Client: The target is a polymerase beta nucleotidyltransferase domain-containing protein from Streptomyces.

Target sequence: MPYVEQILDQVLTCCSVNLTEVQLHVFGSAIKPDNRQPKDVDILLVYREGNLSLAHDICDRIRSLVTYPPIDILALSLEEERETNFIEGVNAKRFWPSEDAAN

Starting minibinder: QSRLAKYKGKLSKKEKKYVKKIVKHYRKSKKSLLEAKAVLVKFEDEYGGDDDMYLAADADLGDIQPVIEELAMDIYNLEKL

Co-folded model of the target and the binder:
Amino acid sequence: MPYVEQILDQVLTCCSVNLTEVQLHVFGSAIKPDNRQPKDVDILLVYREGNLSLAHDICDRIRSLVTYPPIDILALSLEEERETNFIEGVNAKRFWPSEDAAN
Amino acid sequence: QSRLAKYKGKLSKKEKKYVKKIVKHYRKSKKSLLEAKAVLVKFEDEYGGDDDMYLAADADLGDIQPVIEELAMDIYNLEKL
Repeated sequence: MPYVEQILDQVLTCCSVNLTEVQLHVFGSAIKPDNRQPKDVDILLVYREGNLSLAHDICDRIRSLVTYPPIDILALSLEEERETNFIEGVNAKRFWPSEDAAN
Repeated sequence: QSRLAKYKGKLSKKEKKYVKKIVKHYRKSKKSLLEAKAVLVKFEDEYGGDDDMYLAADADLGDIQPVIEELAMDIYNLEKL
């Protein structure tokens, strides 16, 4: 996953000042153990209710600044995530906030 | 994209009630599509070793994503009315 980790670091760098209000997860082929260089990267952005405009701005910024590999990004509110259990359903892995920062 | 959104500030209390009902159904549709997307992603991950099956699942995912995004935008714009 070193290649994927580089891409995720680029995403974080693009959006550092706005990241206090969102959570970012990676899913799909990028998290498969045998897929070292996926053809695209699927990202889930989870935002607090009321912050949809900010979430859209972050998604647009990521898409414009991280142009390779292609980024497929989906934005969900916390309530939508709770209602769908999308993270569990696709075995998405949180990369922001980091697990180290949680302690 | 919802054309009703241009009537912000122009709707009566009764008209806003209908918009709330529309939004409720859009949220249900978005939820169902998100659940379908999750299943297709898992299917692709577990059974997509066959090139034809992988491509079919990937194409179906590509069809679902823009519908989810359009619903998200419509919900956002209609909730402001």

Consultant: Every structure and binding outcome here is a prediction, and none comes from a measurement.

Client: The first variant changes binder Glu44 to Arg, in helix 2. The glutamate has no lasting contact with the target. What happens?

Consultant: Predicted affinity rises, and this becomes the baseline. Arg44 forms a salt bridge with target Asp42, which probably explains the gain. In the nearby binder loop, Gly49 adds a backbone hydrogen bond to target Lys39, and Asp50 adds a salt bridge to that same lysine.

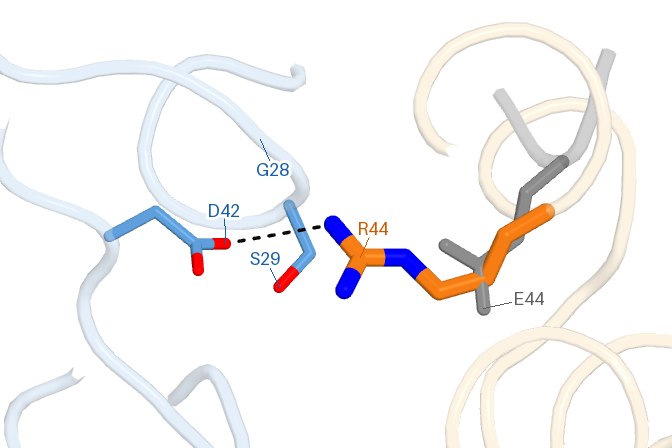
Glu44 to Arg near target Gly28, Ser29 and Asp42, with the old side chain gray, the new one orange and target residues blue. Here and below, any dashes link polar atoms that lie close in one sampled model; the description keeps to bonds found in a majority of the models.

Client: What about Glu69 to Asp, in helix 3? The glutamate makes a salt bridge with target Arg63.

Consultant: Computed binding goes down, so Glu69 stays. The variant cannot be placed on the target with confidence. Aspartate keeps the charge but is one carbon shorter, so it may struggle to reach the arginine.

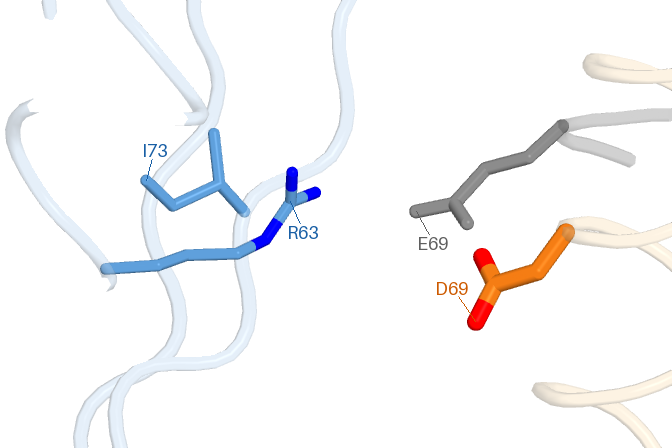
Glu69 to Asp, with target Arg63 and Ile73.

Client: And Gly49 to Glu, at the binder loop position whose backbone bonds to target Lys39?

Consultant: Predicted binding is stronger, and the substitution is carried forward. The glutamate hydrogen bonds to target Ser29, Asn35 and the backbone of Lys39, and rests against Ser29, Pro38 and Lys39. Glycine has no side chain to offer these residues, and the added contacts seem to outweigh the like charge of nearby target Asp40.

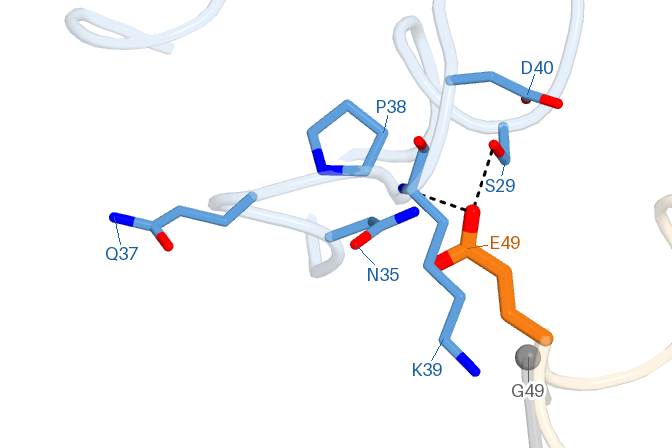
Gly49 to Glu among target Ser29, Asn35, Pro38, Lys39 and Asp40.

Client: One variant pairs Glu35 to Ala, in helix 2, with Tyr47 to Ile, in the loop. Glu35 grazes target Glu83, and binder Tyr47 makes a backbone hydrogen bond to target Lys32.

Consultant: Predicted affinity falls sharply, and neither is kept. Ala35 has no stable contact, Ile47 only brushes Lys32, and binder Glu49 stops packing against target Ser29 and Pro38. The loop may have shifted, but the effects of the two substitutions cannot be separated.

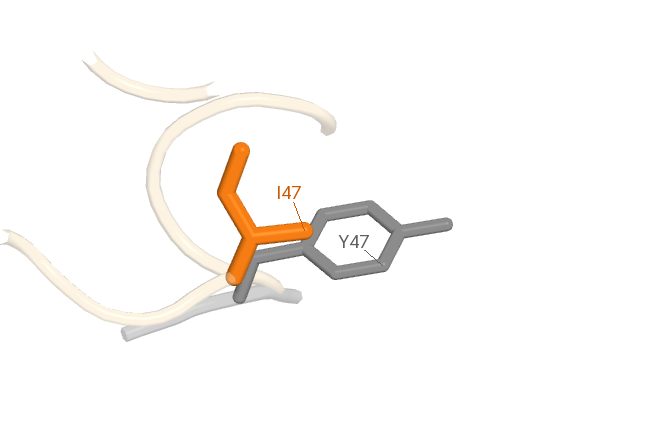
Tyr47 to Ile in the binder, with no target residue near enough to be drawn.

Client: How does Asp45 to Thr fare? This helix 2 aspartate lies against target Gly28 and makes a backbone hydrogen bond to Lys32.

Consultant: It is predicted to be harmful, so Asp45 remains. Threonine keeps the backbone bond but loses the Gly28 contact, and binder Gln65 loses its hydrogen bond to the backbone of target Ile73. A side chain that branches so near the backbone may fit poorly here.

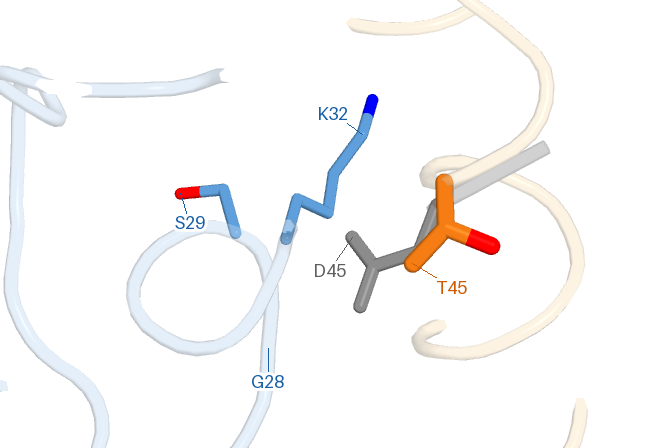
Asp45 to Thr beside target Gly28, Ser29 and Lys32.

Client: Val41, also in helix 2, sits against target Phe27 and Val90. What does Val41 to Lys do?

Consultant: Computed binding goes down steeply, and the valine stays. No reliable bound arrangement emerges. The likely trouble is that lysine brings a long, charged side chain into a hydrophobic patch, where shedding its water is costly.

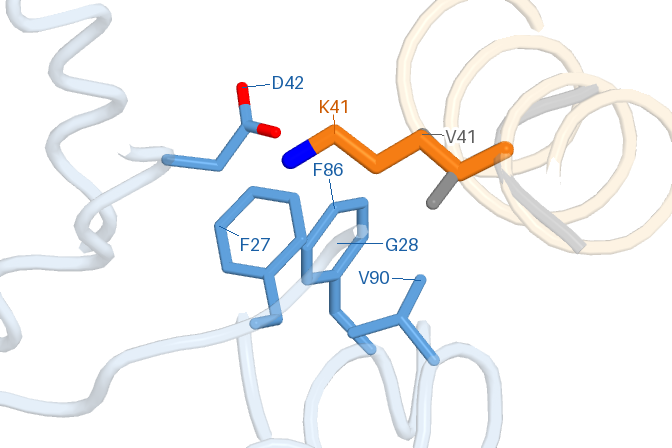
Val41 to Lys laid onto the baseline's pose, with target Phe27, Asp42, Phe86 and Val90.

Client: What about Arg44 to Glu, replacing the salt bridge partner of target Asp42?

Consultant: Predicted binding is weaker, so Arg44 is retained. The glutamate makes only a glancing contact with target Lys32, and binder Asp45 comes away from target Gly28. This supports the idea that Asp42 needs an opposite charge facing it.

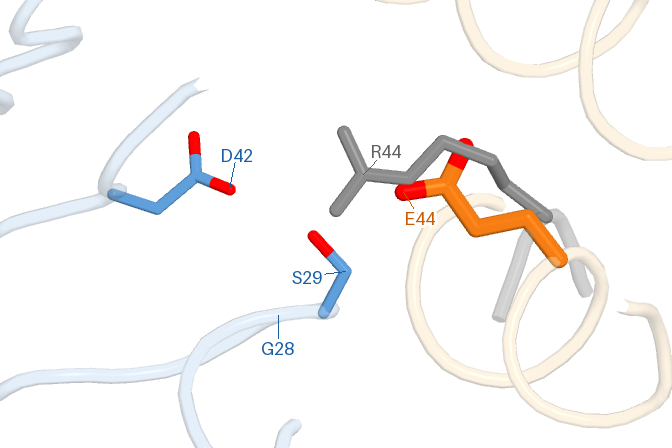
Arg44 to Glu, with target Gly28, Ser29 and Asp42.

Client: And Val41 to Ile, at the position touching target Phe27 and Val90?

Consultant: Predicted affinity falls a long way, and the baseline stands. Isoleucine touches the same two residues, while binder Gln65 loses its bond to the backbone of target Ile73. The local contacts don't explain so large a drop. Perhaps space is tight, and anything bigger than valine, lysine included, displaces the binder.

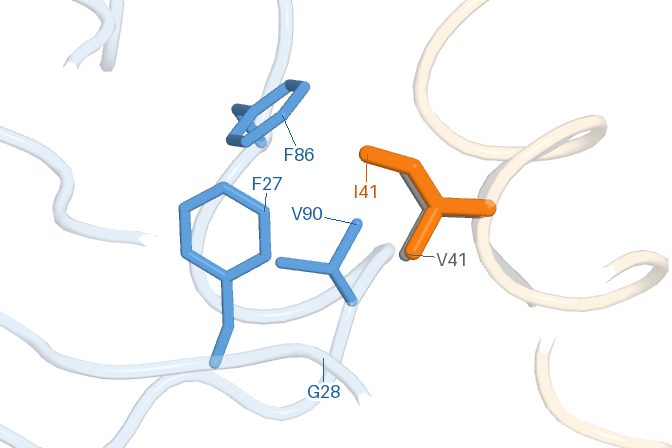
Val41 to Ile among target Phe27, Gly28, Phe86 and Val90.

Client: Lys30 in helix 2 lies along target Glu80 and forms a salt bridge with it. What comes of Lys30 to Leu?

Consultant: Predicted binding is much weaker, so the lysine stays. The prediction leaves the binder's placement uncertain. Leucine cannot pair with the glutamate's charge, which is a plausible cause.

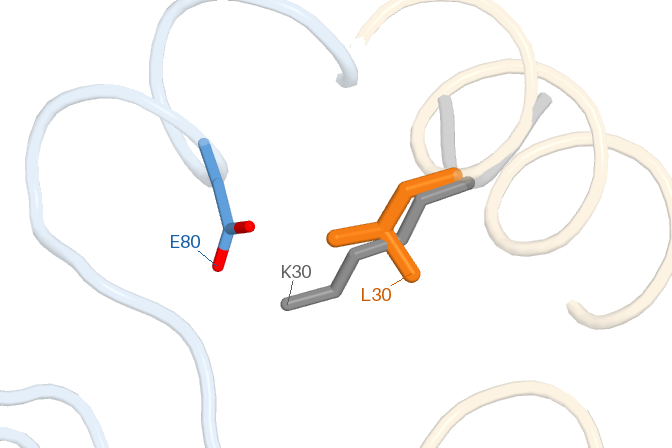
Lys30 to Leu laid onto the baseline's pose, next to target Glu80.

Client: How about Lys37 to Phe? This helix 2 lysine rests on target Leu74 and Phe86.

Consultant: Computed binding goes up, and Phe37 joins the baseline. It touches the same two residues, but an aromatic ring probably suits that nonpolar surface better than a charged chain. Elsewhere, binder Arg27 gains a salt bridge with target Glu49, binder Gln65 meets target Leu74, and binder Leu34 trades target Leu76 for Glu80.

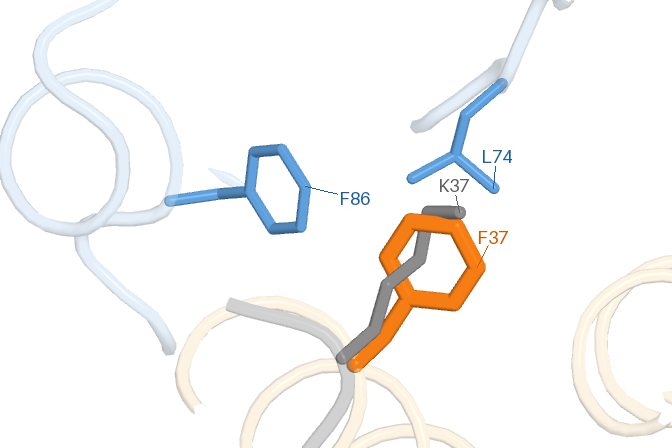
Lys37 to Phe, with target Leu74 and Phe86.

Client: What does Arg44 to His do, where the arginine pairs with target Asp42?

Consultant: Predicted affinity falls, and arginine is kept. Histidine finds no consistent partner, presumably because it is shorter and mostly uncharged. Binder Phe37 picks up target Phe27, but the Arg27 salt bridge and the contact between Leu34 and target Glu80 disappear.

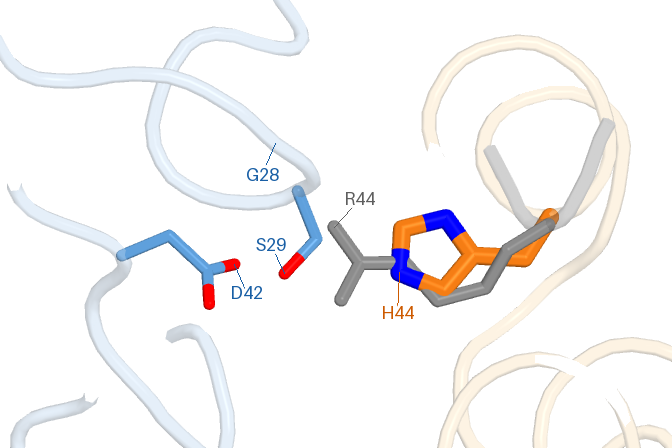
Arg44 to His near target Gly28, Ser29 and Asp42.

Client: And Lys42 to Arg, in helix 2? The lysine touches target Gly89.

Consultant: It is predicted to be harmless but no real help, so the baseline keeps Lys42. Arginine still touches Gly89 and adds a hydrogen bond to its backbone. That bond may do little more than replace one with water.

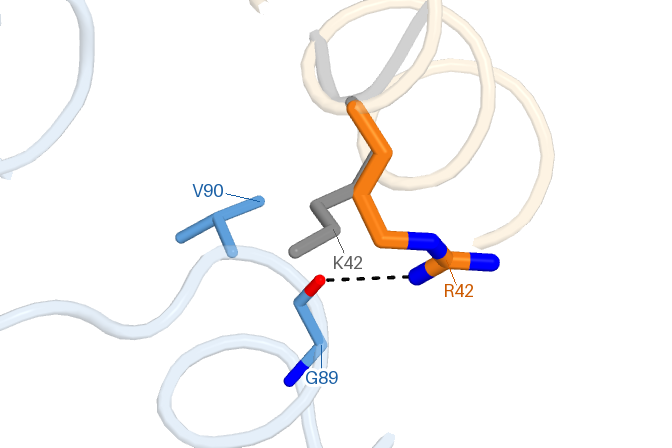
Lys42 to Arg beside target Gly89 and Val90.

Client: Suppose Lys30 to Leu and Arg44 to Glu come together. The old residues form salt bridges with target Glu80 and Asp42, respectively.

Consultant: Computed binding goes down, and neither is adopted. Leu30 touches Glu80 without pairing with its charge, and Glu44 sits near the like charge of Asp42. Binder Leu34 regains target Leu76, and Met73 replaces Ala72 against target Leu52. The lost bridges probably explain the decline. It is milder than with Leu30 alone, but the baseline now includes Phe37, so the comparisons differ.

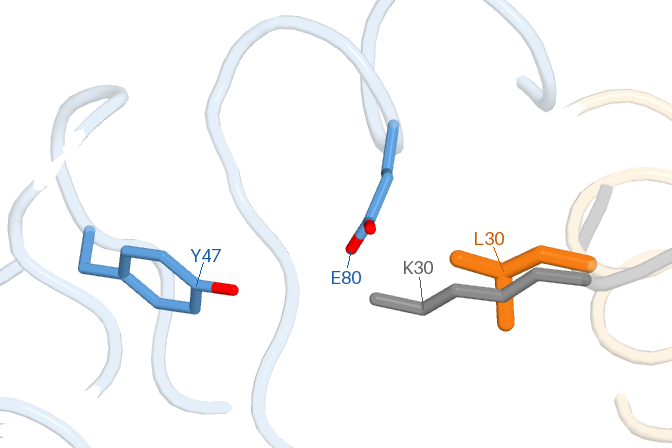
Lys30 to Leu, with target Tyr47 and Glu80.

Client: What about Phe37 to Gln, where the ring lies on target Leu74 and Phe86?

Consultant: Predicted binding is weaker, so Phe37 stays. Glutamine reaches both residues, while binder Leu34 and Met73 gain contacts with target Leu76 and Leu52, respectively. Lysine, glutamine and phenylalanine all touch the same pair, which suggests that the ring's broad nonpolar face makes the difference.

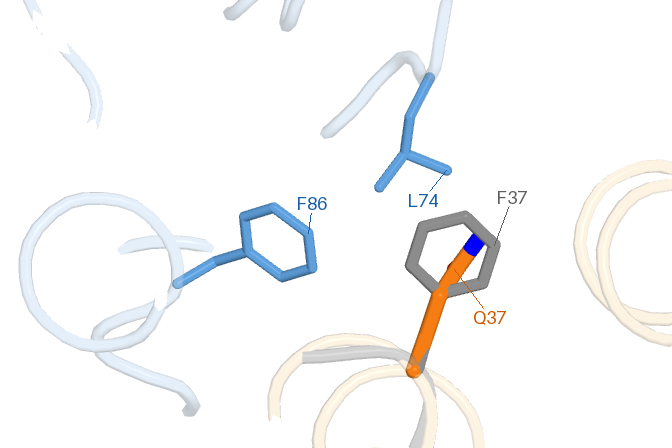
Phe37 to Gln next to target Leu74 and Phe86.

Client: Another variant combines Ala38 to Ile, in helix 2, with Asp58 to Lys, in helix 3. Ala38 touches target Phe86, and Asp58 sits near target Asp40 and Asp72.

Consultant: The pair is predicted to be helpful, and both enter the baseline. Ile38 covers target Phe86, Gly89 and Val90, while Lys58 forms a salt bridge with Asp40. Binder Leu34 moves from target Glu80 to Leu76, Met73 gains target Leu52, and Glu35 loses target Thr84. Fuller hydrophobic packing and turning repulsion into attraction are both plausible reasons, but neither substitution can be credited alone.

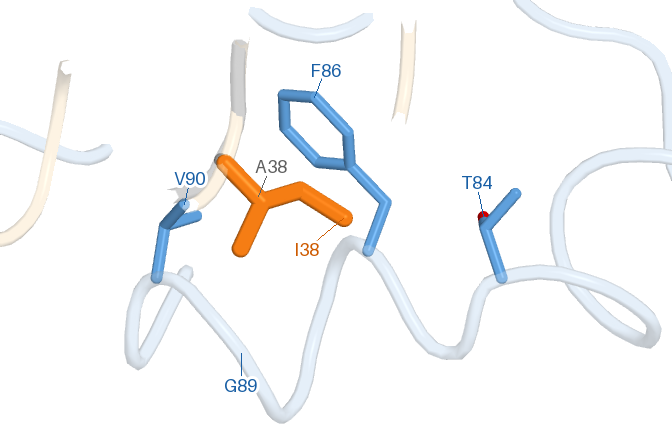
Ala38 to Ile among target Thr84, Phe86, Gly89 and Val90.

Client: How does Arg27 to Ala fare? This helix 2 arginine has a salt bridge with target Glu49.

Consultant: Predicted affinity is about the same, and the baseline keeps Arg27. Alanine makes no persistent contact, so this bridge appears to contribute little.

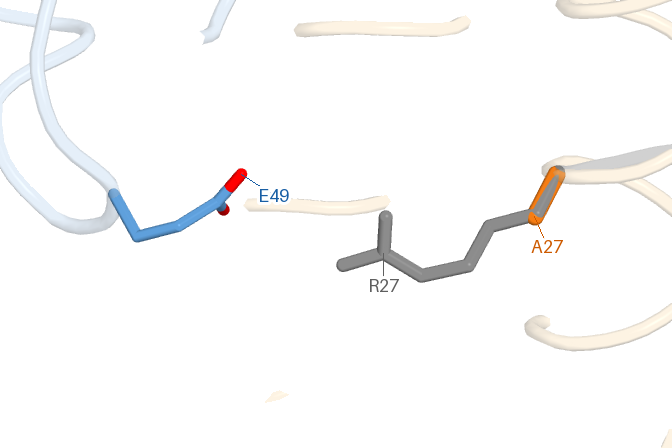
Arg27 to Ala, with target Glu49.

Client: Which design comes out best overall?

Consultant: The one carrying Glu44 to Arg, Gly49 to Glu, Lys37 to Phe, Ala38 to Ile and Asp58 to Lys. Its predicted binding is far stronger than the starting design's, and its interface is modelled with confidence.

Its sequence is: QSRLAKYKGKLSKKEKKYVKKIVKHYRKSKKSLLEAFIVLVKFRDEYGEDDDMYLAAKADLGDIQPVIEELAMDIYNLEKL

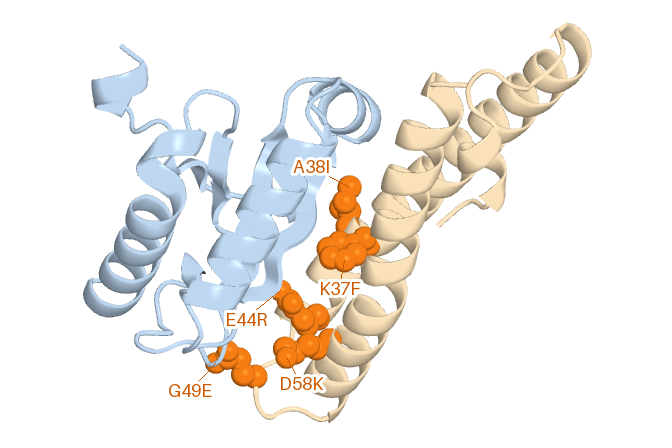
The whole final complex, with the target pale blue, the binder pale orange and side chains that differ from the start as orange spheres.

Client: So what does this target want from a binder?

Consultant: The predictions favor a hydrophobic face on helix 2 against target Phe27, Leu74, Phe86 and Val90. That means an aromatic ring at binder position 37 and a compact valine at 41. Isoleucine fits at 38, though its support is shared with Lys58.

Around that patch, they favor long side chains of complementary charge: binder Lys30 facing target Glu80, Arg44 facing Asp42, Glu69 facing Arg63, and possibly Lys58 facing Asp40. Along the target loop from Gly28 to Lys39, they favor aspartate at binder position 45 and a hydrogen-bonding glutamate at 49, with binder Tyr47 probably best left alone.

They argue against lysine or even slightly more bulk at 41, polar residues at 37, threonine at 45, a shorter acid at 69, and losing the positive charge at 30 or 44. Positions 27 and 42 look more tolerant, since a salt bridge lost at one or a hydrogen bond gained at the other leaves computed binding much as it is.